# Reshaping a minibinder against a DUF86 protein

The target was a DUF86 domain-containing protein from the Rhizobium/Agrobacterium group. Its binding site was a largely helical surface, with a hydrophobic middle bordered by acidic and basic side chains.

Target sequence: MSRDLERLLDSLDQMRELALEVDGFLEGITADRFRRDRLTQRAVGMNLVLLGETVSEILKRFPDFAADHPDIAWRELLDLRHHIVAEFATIDPAALWTAATRTIPQLLSQLSMLRQIRAQGE

Starting minibinder, 67 residues: DDDDDERVDRIEDFLGRLIARVFRRFADDDDDDEDERRTMAVIREFAKDIDALIERARRRRRAARAA

Computed backbone of the complex, before any changes:
């Protein structure tokens, strides 16, 4: 098995796992509670940074793959990581909430479609 | 608060898996990328904060039960 293909598949699996964990952290929580819940804010922030780092690696090692899948918001995820890393101590909870409740579900949908295509085709 | 305990447990489970994820992700990377080092340092700071917040939540629960 090609090492490159294995690395790509592992990176995609890690993106999915990180995104699913964000959903799990927010289970049953409202925006108002999230604003007051520092532990959950930090956990979400860490998952988003790890997710953006995984995206950075895919863009670096597999740029043709990323170009072939523009429906995945590669640049948005990368920019989010940059923002969180740059403003670690002053992260706006509203920005984390928006990413976790809009960007993350969209990503999970996109990754699910991608897995189905790989299983069918090639 | 029992709902808070479940959330704390989920986050602790995630933190326990974090080391393997981070190690696997970065173990094969031979490049000395400044962005990766900076990101790793921030991840370590998040993990420290999360661990401290988990410990605070657990101490609060033990104190409430003893009262």
């Amino acid at each position: 098995m090609s090492r490159d293909l294995e690395r790509l598949l592992d990176s995609l699996d890690q993106m999915r796992e990180l995104a699913l964990e964000v959903d799990g952290f927010l289970e049953g929580i409202t925006a108002d509670r999230f604003r007051r819940d520092r532990l959950t804010q930090r956990a979400v922030g860490m998952n988003l940074v790890l997710l953006g780092e995984t995206v950075s690696e895919i863009l670096k090692r597999f740029p043709d793959f990323a170009a072939d899948h523009p429906d995945i918001a590669w640049r948005e995820l990368l920019d989010l990581r940059h923002h969180i890393v740059a403003e670690f101590a002053t992260i706006d909870p509203a920005a984390l909430w928006t990413a976790a409740t809009r960007t993350i579900p969209q990503l999970l949908s996109q990754l699910s479609m991608l897995r189905q295509i790989r299983a069918q085709g090639e | 608060d029992d709902d808070d305990d479940e959330r704390v447990d989920r986050i602790e489970d995630f933190l326990g898996r974090l080391i393997a994820r981070v190690f696997r992700r970065f173990a094969d990377d031979d490049d000395d990328d400044e962005d990766e080092r900076r990101t790793m340092a921030v991840i370590r700071e998040f993990a420290k904060d999360i661990d401290a917040l988990i410990e605070r939540a657990r101490r609060r629960r033990r104190a409430a039960r003893a009262a």

All structures here, and all verdicts on whether binding rose, fell or held, were computed rather than measured.

The binder laid two helices across the site. In each round, a script made replacements in the reference, meaning the best design so far, and only improvements were carried forward. Residues below are the binder's unless marked as the target's.

## Arg7 to Lys, Arg10 to Gly, Phe26 to Leu

For these replacements, the predicted outcome was a loss of affinity. Arg7 had hydrogen-bonded to the backbone of target Phe25 and Glu27, whereas lysine reached only the first. Gly10 gave up a backbone bond to target Gly24, and Leu26 lost touch with target Glu53. The cost of each could not be separated.

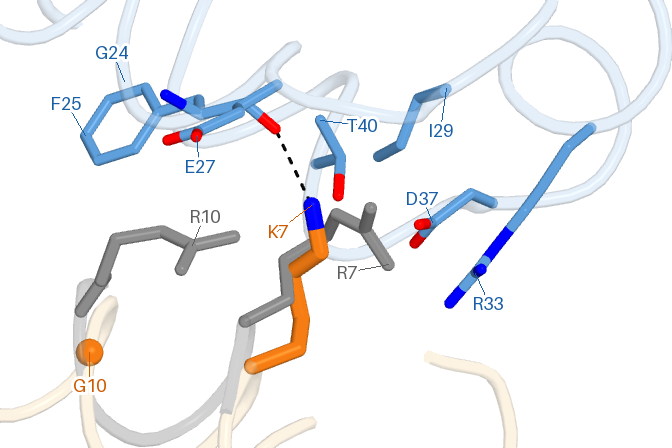
Arg7 to Lys and Arg10 to Gly, with old side chains gray, new ones orange, and target residues including Gly24, Phe25 and Glu27 blue. The close-ups each come from a single predicted structure, whose polar contacts are dashed; the description keeps to bonds found in a majority of the models.

## Arg7 to Leu, Phe14 to Met, Val42 to Trp

This variant was predicted to bind far less avidly than the reference. It could not be placed reliably on the target, so its contacts were unknown. Val42 had rested against target Val85 and Phe88, where tryptophan may have been too bulky.

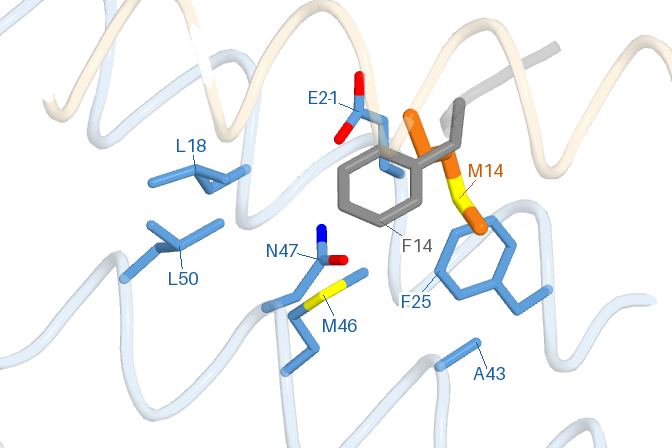
Phe14 to Met, overlaid on the reference pose, near target Glu21, Phe25 and Met46.

## Val8 to Trp, Asp29 to Met, Arg38 to Phe

Had the binder taken on these replacements, the expected result would have been a large loss of binding. Trp8 still met target Leu39, and Phe38 still met target Val85. Met29, however, forfeited a salt bridge to target Arg61, and Ile11 slipped off target Ala43. The added hydrophobic surface found no new partners.

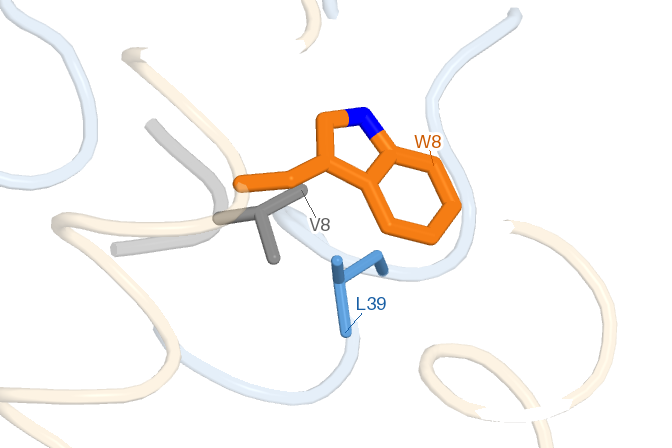
Val8 to Trp beside target Leu39.

## Arg10 to Thr, Phe14 to Leu, Phe46 to Trp

As for this trio, the modelled binding was looser. Thr10 lost the bond to target Gly24, and Leu14 retained only target Phe25. Phe46 had nestled among target Arg42, Gly45, Met46, Ile84, Phe88 and Ile91. Tryptophan lost the last of these despite being larger, which suggested a poorer fit.

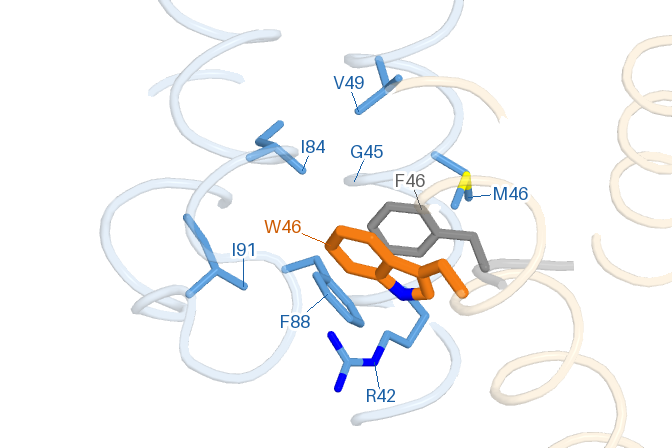
Phe46 to Trp among target Met46, Ile84, Phe88 and Ile91.

## Arg7 to Tyr, Arg17 to Asn

The prediction for this pair was reduced affinity. Tyr7 lay against target Ile29 and Arg33 but made none of arginine's backbone hydrogen bonds. Asn17, short and neutral, dropped the salt bridge to target Glu21, so the first helix lost polar links at both positions.

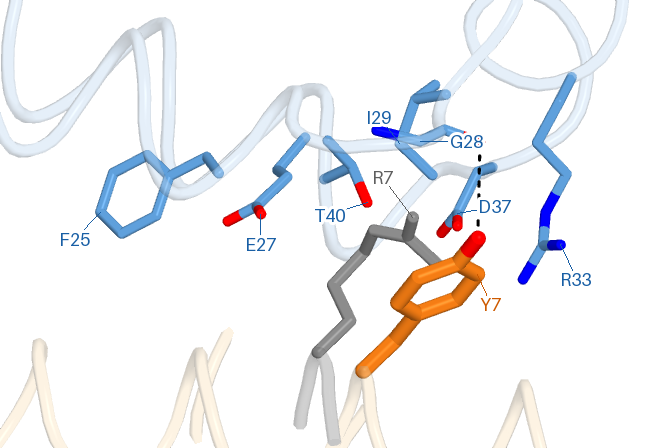
Arg7 to Tyr near target Ile29 and Arg33.

## Phe14 to Ala, Asp35 to Glu

This variant was expected to bind more avidly, and it became the reference. Ala14 stayed against target Glu21 and Phe25 while releasing target Met46 and Asn47. On the second helix, Asp35 had only grazed target Arg81, but glutamate, one methylene longer, formed a salt bridge with it. Arg21 also settled against target Leu18 and Leu50, perhaps using room the ring had vacated. Either replacement could have driven the gain.

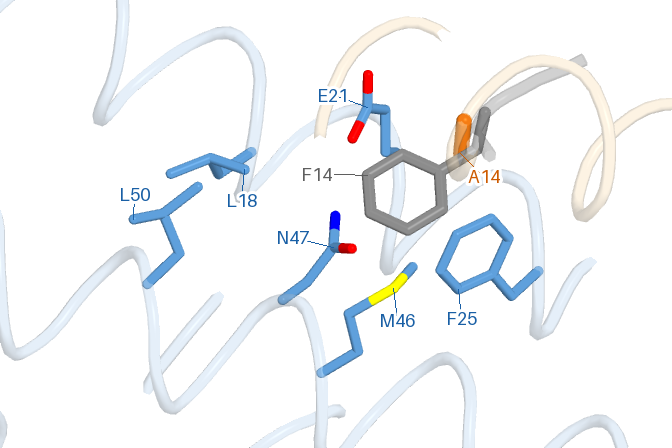
Phe14 to Ala near target Glu21, Phe25 and Met46.

## Val8 to Pro, Glu35 to Asp, Arg38 to Glu

Adopting these replacements would, by prediction, have weakened binding. Asp35 traded the salt bridge with target Arg81 for a backbone hydrogen bond, supporting the idea that reach mattered there. Glu38 kept contact with target Val85. Pro8 rested on target Leu39, although proline may also have strained the first helix.

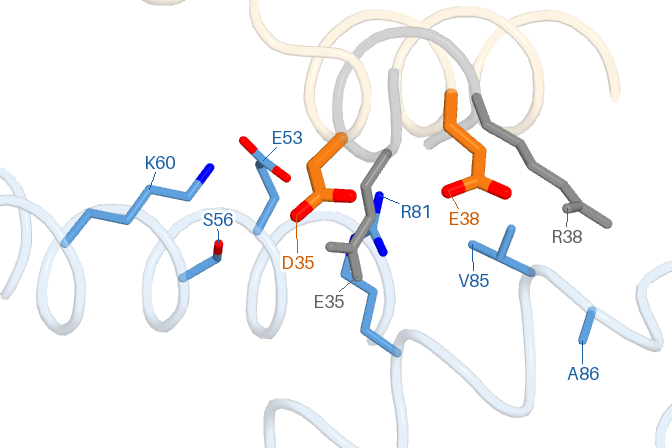
Glu35 to Asp and Arg38 to Glu near target Arg81 and Val85.

## Arg17 to His, Ile43 to Tyr, Ile50 to Val

With this set, the computed binding was far looser. Ile50 had covered target Leu39, Arg42, Ala43 and Met46, and valine kept only the arginine. His17 reduced the salt bridge with target Glu21 to a hydrogen bond. Tyr43 added a hydrogen bond to target Glu53, but its ring may have crowded target Val49 and Leu50.

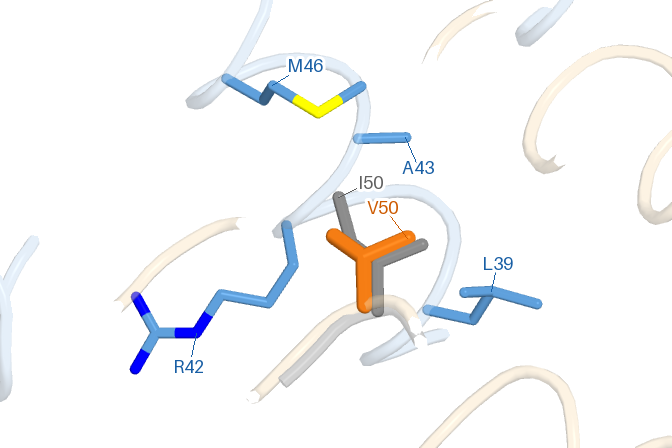
Ile50 to Val facing target Leu39, Arg42, Ala43 and Met46.

## Arg7 to Val, Asp31 to Ile, Phe46 to Tyr

Here the predicted outcome was a drop in affinity. Val7 kept only its contact with target Ile29, and Ile31, in the loop, abandoned a salt bridge to target Lys60. Tyr46 lost target Ile91, as tryptophan had, and its hydroxyl may have suited that largely nonpolar pocket poorly.

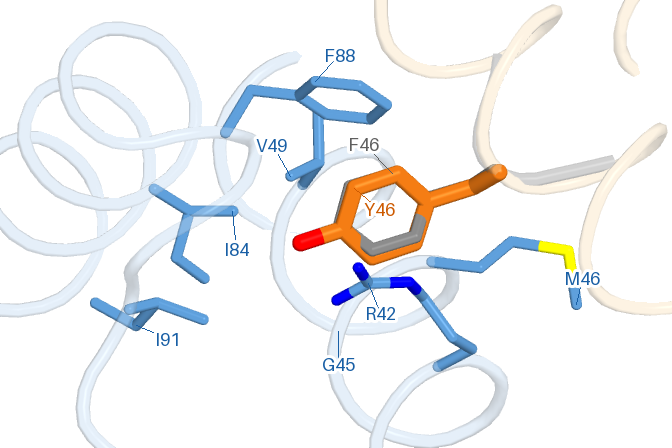
Phe46 to Tyr among target Ile84, Phe88 and Ile91.

## Ile11 to Met, Arg21 to Asn, Thr39 to Tyr

This variant was modelled as binding far less avidly than the reference. Arg21 had formed salt bridges with target Glu17 and Glu21, and asparagine lacked the length and charge for either. That was a plausible cause, though Met11 and Tyr39, which both touched more of the target than before, might also have overfilled their places.

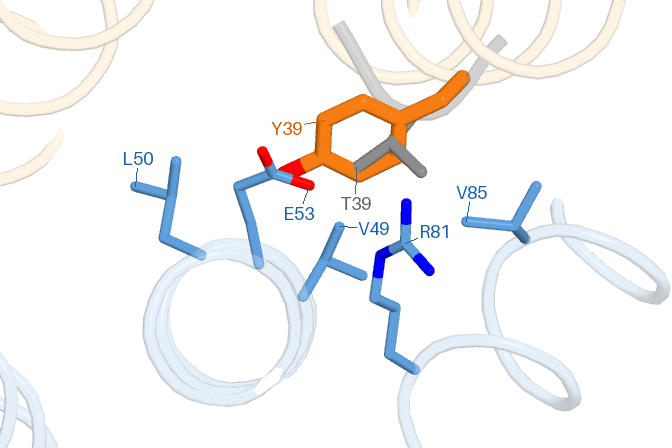
Thr39 to Tyr near target Val49, Glu53, Arg81 and Val85.

## Arg10 to Ser, Glu36 to Lys

Had the binder taken on this pair, predicted binding would have stayed about the same, so the reference stood. Ser10 lost the bond to target Gly24, which suggested that it was dispensable. Lys36 removed a negative charge from beside target Glu53 and Glu57, but formed a salt bridge with neither.

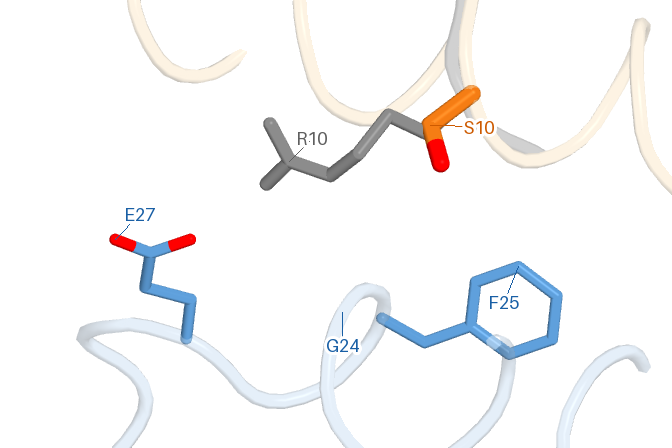
Arg10 to Ser near target Gly24 and Phe25.

## Val42 to Phe, Asp49 to Val

As for these two, the binder was expected to hold the target far more loosely. Val49 gave up the salt bridge to target Arg42. Phe42 reached target Val49 and Ile84, while the binder's Phe46 lost that same isoleucine, as though the neighboring rings competed for space.

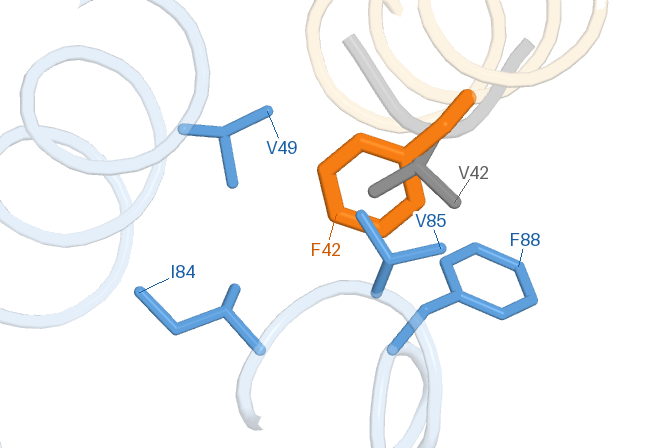
Val42 to Phe among target Val49, Ile84, Val85 and Phe88.

## Ile11 to Val, Arg25 to Lys, Phe46 to Trp

The computed outcome for this set was a large loss of affinity. Val11 kept its partners, and Lys25 added a salt bridge to target Glu53. Trp46 again missed target Ile91, and some packing along the first helix disappeared. These modest shifts did not explain so large a loss.

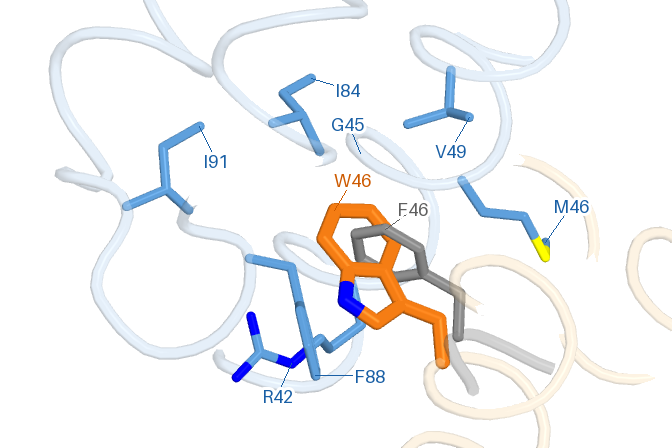
Phe46 to Trp near target Arg42, Phe88 and Ile91.

## Asp4 to Trp, Val42 to Leu

This variant was predicted to bind less avidly than the reference. Trp4 surrendered the salt bridge to target Arg33 and found nothing in exchange. Leu42 added contact with target Val49, but extra bulk at this position once more accompanied a setback.

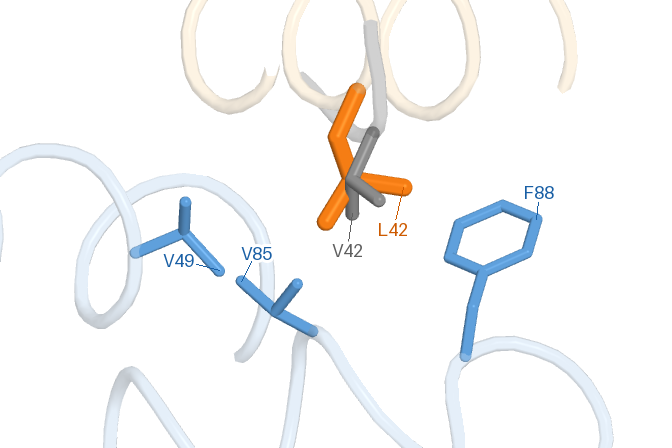
Val42 to Leu beside target Val49, Val85 and Phe88.

## Leu18 to Gly, Asp51 to Gly, Ala64 to Arg

Taking on these replacements brought a predicted improvement in binding, and all three entered the reference. The binder's Leu18 had rested on target Met46 and Leu50, which glycine only brushed. Positions 51 and 64 had no lasting target contact before or after. Ala47 newly met target Met46, so removing leucine may have let the second helix settle closer, but the contacts offered no firm explanation.

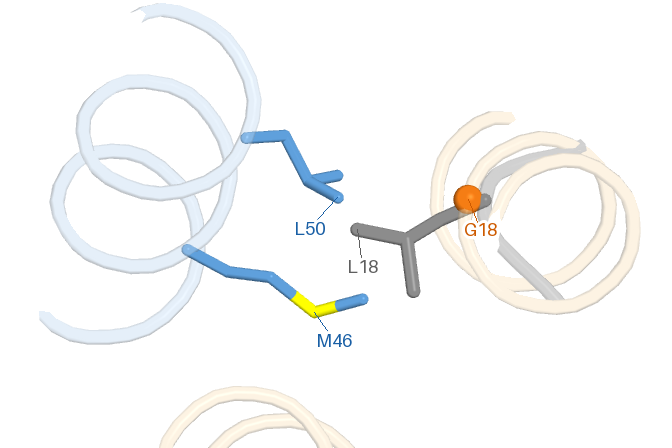
Leu18 to Gly opposite target Met46 and Leu50.

## Arg17 to Lys, Glu45 to Gln, Phe46 to Leu

With this trio, modelled binding was much like the reference's, and nothing was kept. Lys17 lost the salt bridge to target Glu21, and Gln45 drew back from target Phe88. Leu46 still touched target Arg42, Met46 and Phe88, apparently filling enough of the pocket.

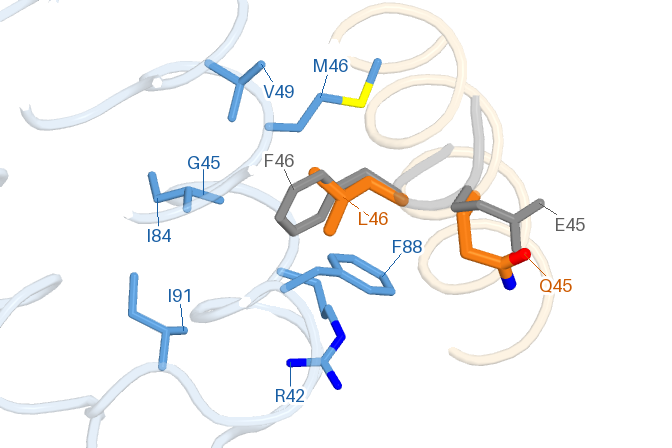
Phe46 to Leu and Glu45 to Gln near target Arg42, Met46 and Phe88.

## Arg7 to Leu, Ile43 to Leu

The prediction for this pair was essentially unchanged affinity, and the reference stayed. Leu43 preserved the packing against target Val49 and Leu50. Leu7 lost arginine's hydrogen bonds yet remained on target Phe25. Removing a positive charge near target Arg33 may have offset part of the cost.

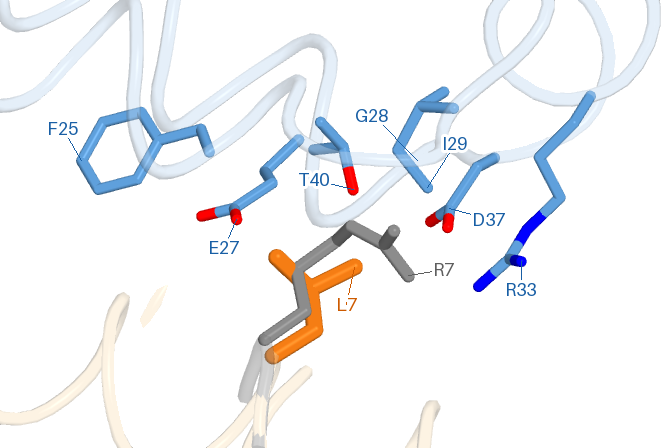
Arg7 to Leu near target Phe25, Glu27 and Arg33.

## Arg7 to Asn, Met40 to Asn

This variant was expected to bind less avidly than the reference. Asn7 hydrogen-bonded to target Thr40 and the backbone of target Phe25, but lost arginine's packing and its bond to target Glu27. Asn40 lost methionine's contact with target Glu53. The short amides seemed to bury too little surface.

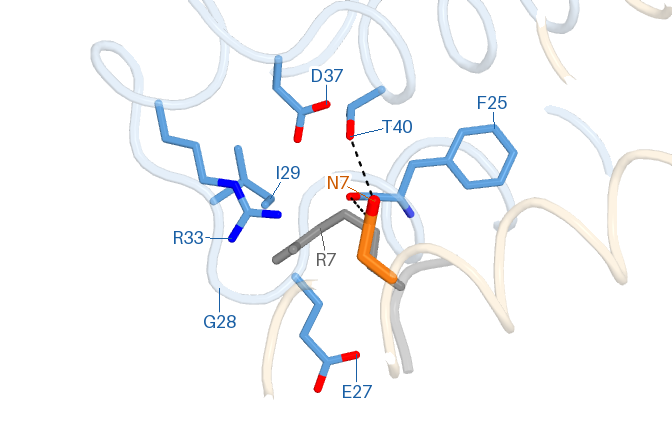
Arg7 to Asn near target Phe25 and Thr40.

## Arg7 to Gln, Val22 to Tyr, Asp49 to Leu

Had the binder adopted this set, the computed result would have been weaker binding. Gln7 behaved like asparagine, and Tyr22 gained packing against target Leu50. Leu49 touched target Arg42 and Phe88 but could form no salt bridge, again hinting that the charge at position 49 mattered.

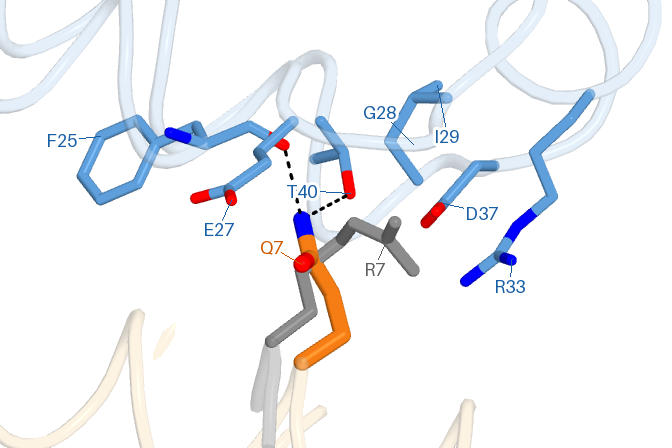
Arg7 to Gln near target Phe25, Ile29 and Thr40.

## The final design and what the target favored

The best design carried Phe14 to Ala, Leu18 to Gly, Asp35 to Glu, Asp51 to Gly and Ala64 to Arg. Its interface was modelled with confidence, and it was predicted to bind far better than the starting design.

Final sequence: DDDDDERVDRIEDALGRGIARVFRRFADDDDDDEEERRTMAVIREFAKDIGALIERARRRRRARRAA

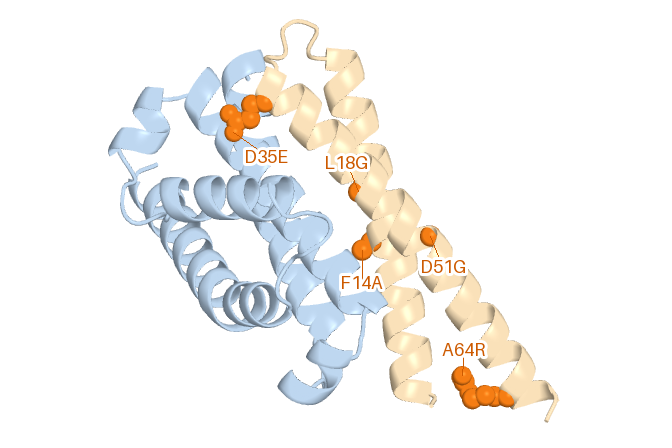
The final complex, with the target pale blue, the binder pale orange, and side chains that differ from the start as orange spheres.

The predictions favored a hydrophobic center of moderate bulk. Ile11 and Ile50 flanked target Ala43, isoleucine or leucine at 43 covered target Val49 and Leu50, and Val42 met target Val85 and Phe88. Phenylalanine at 46 sat between target Met46 and Phe88, with leucine tolerated. Both gains included a smaller residue on the first helix, at 14 or 18, though neither replacement was tested alone.

Around that center, they favored complementary charges with enough reach: Asp4 for target Arg33, Arg21 for target Glu17 and Glu21, Glu35 for target Arg81, and Asp49 for target Arg42. The arginines at 7, 10 and 17 appeared more negotiable, since each was replaced in a variant that held level.

With the caution that replacements always came in groups, the predictions argued against enlarging Val42, putting tryptophan or tyrosine at 46, shortening Ile50, or trading salt bridges for hydrophobic bulk.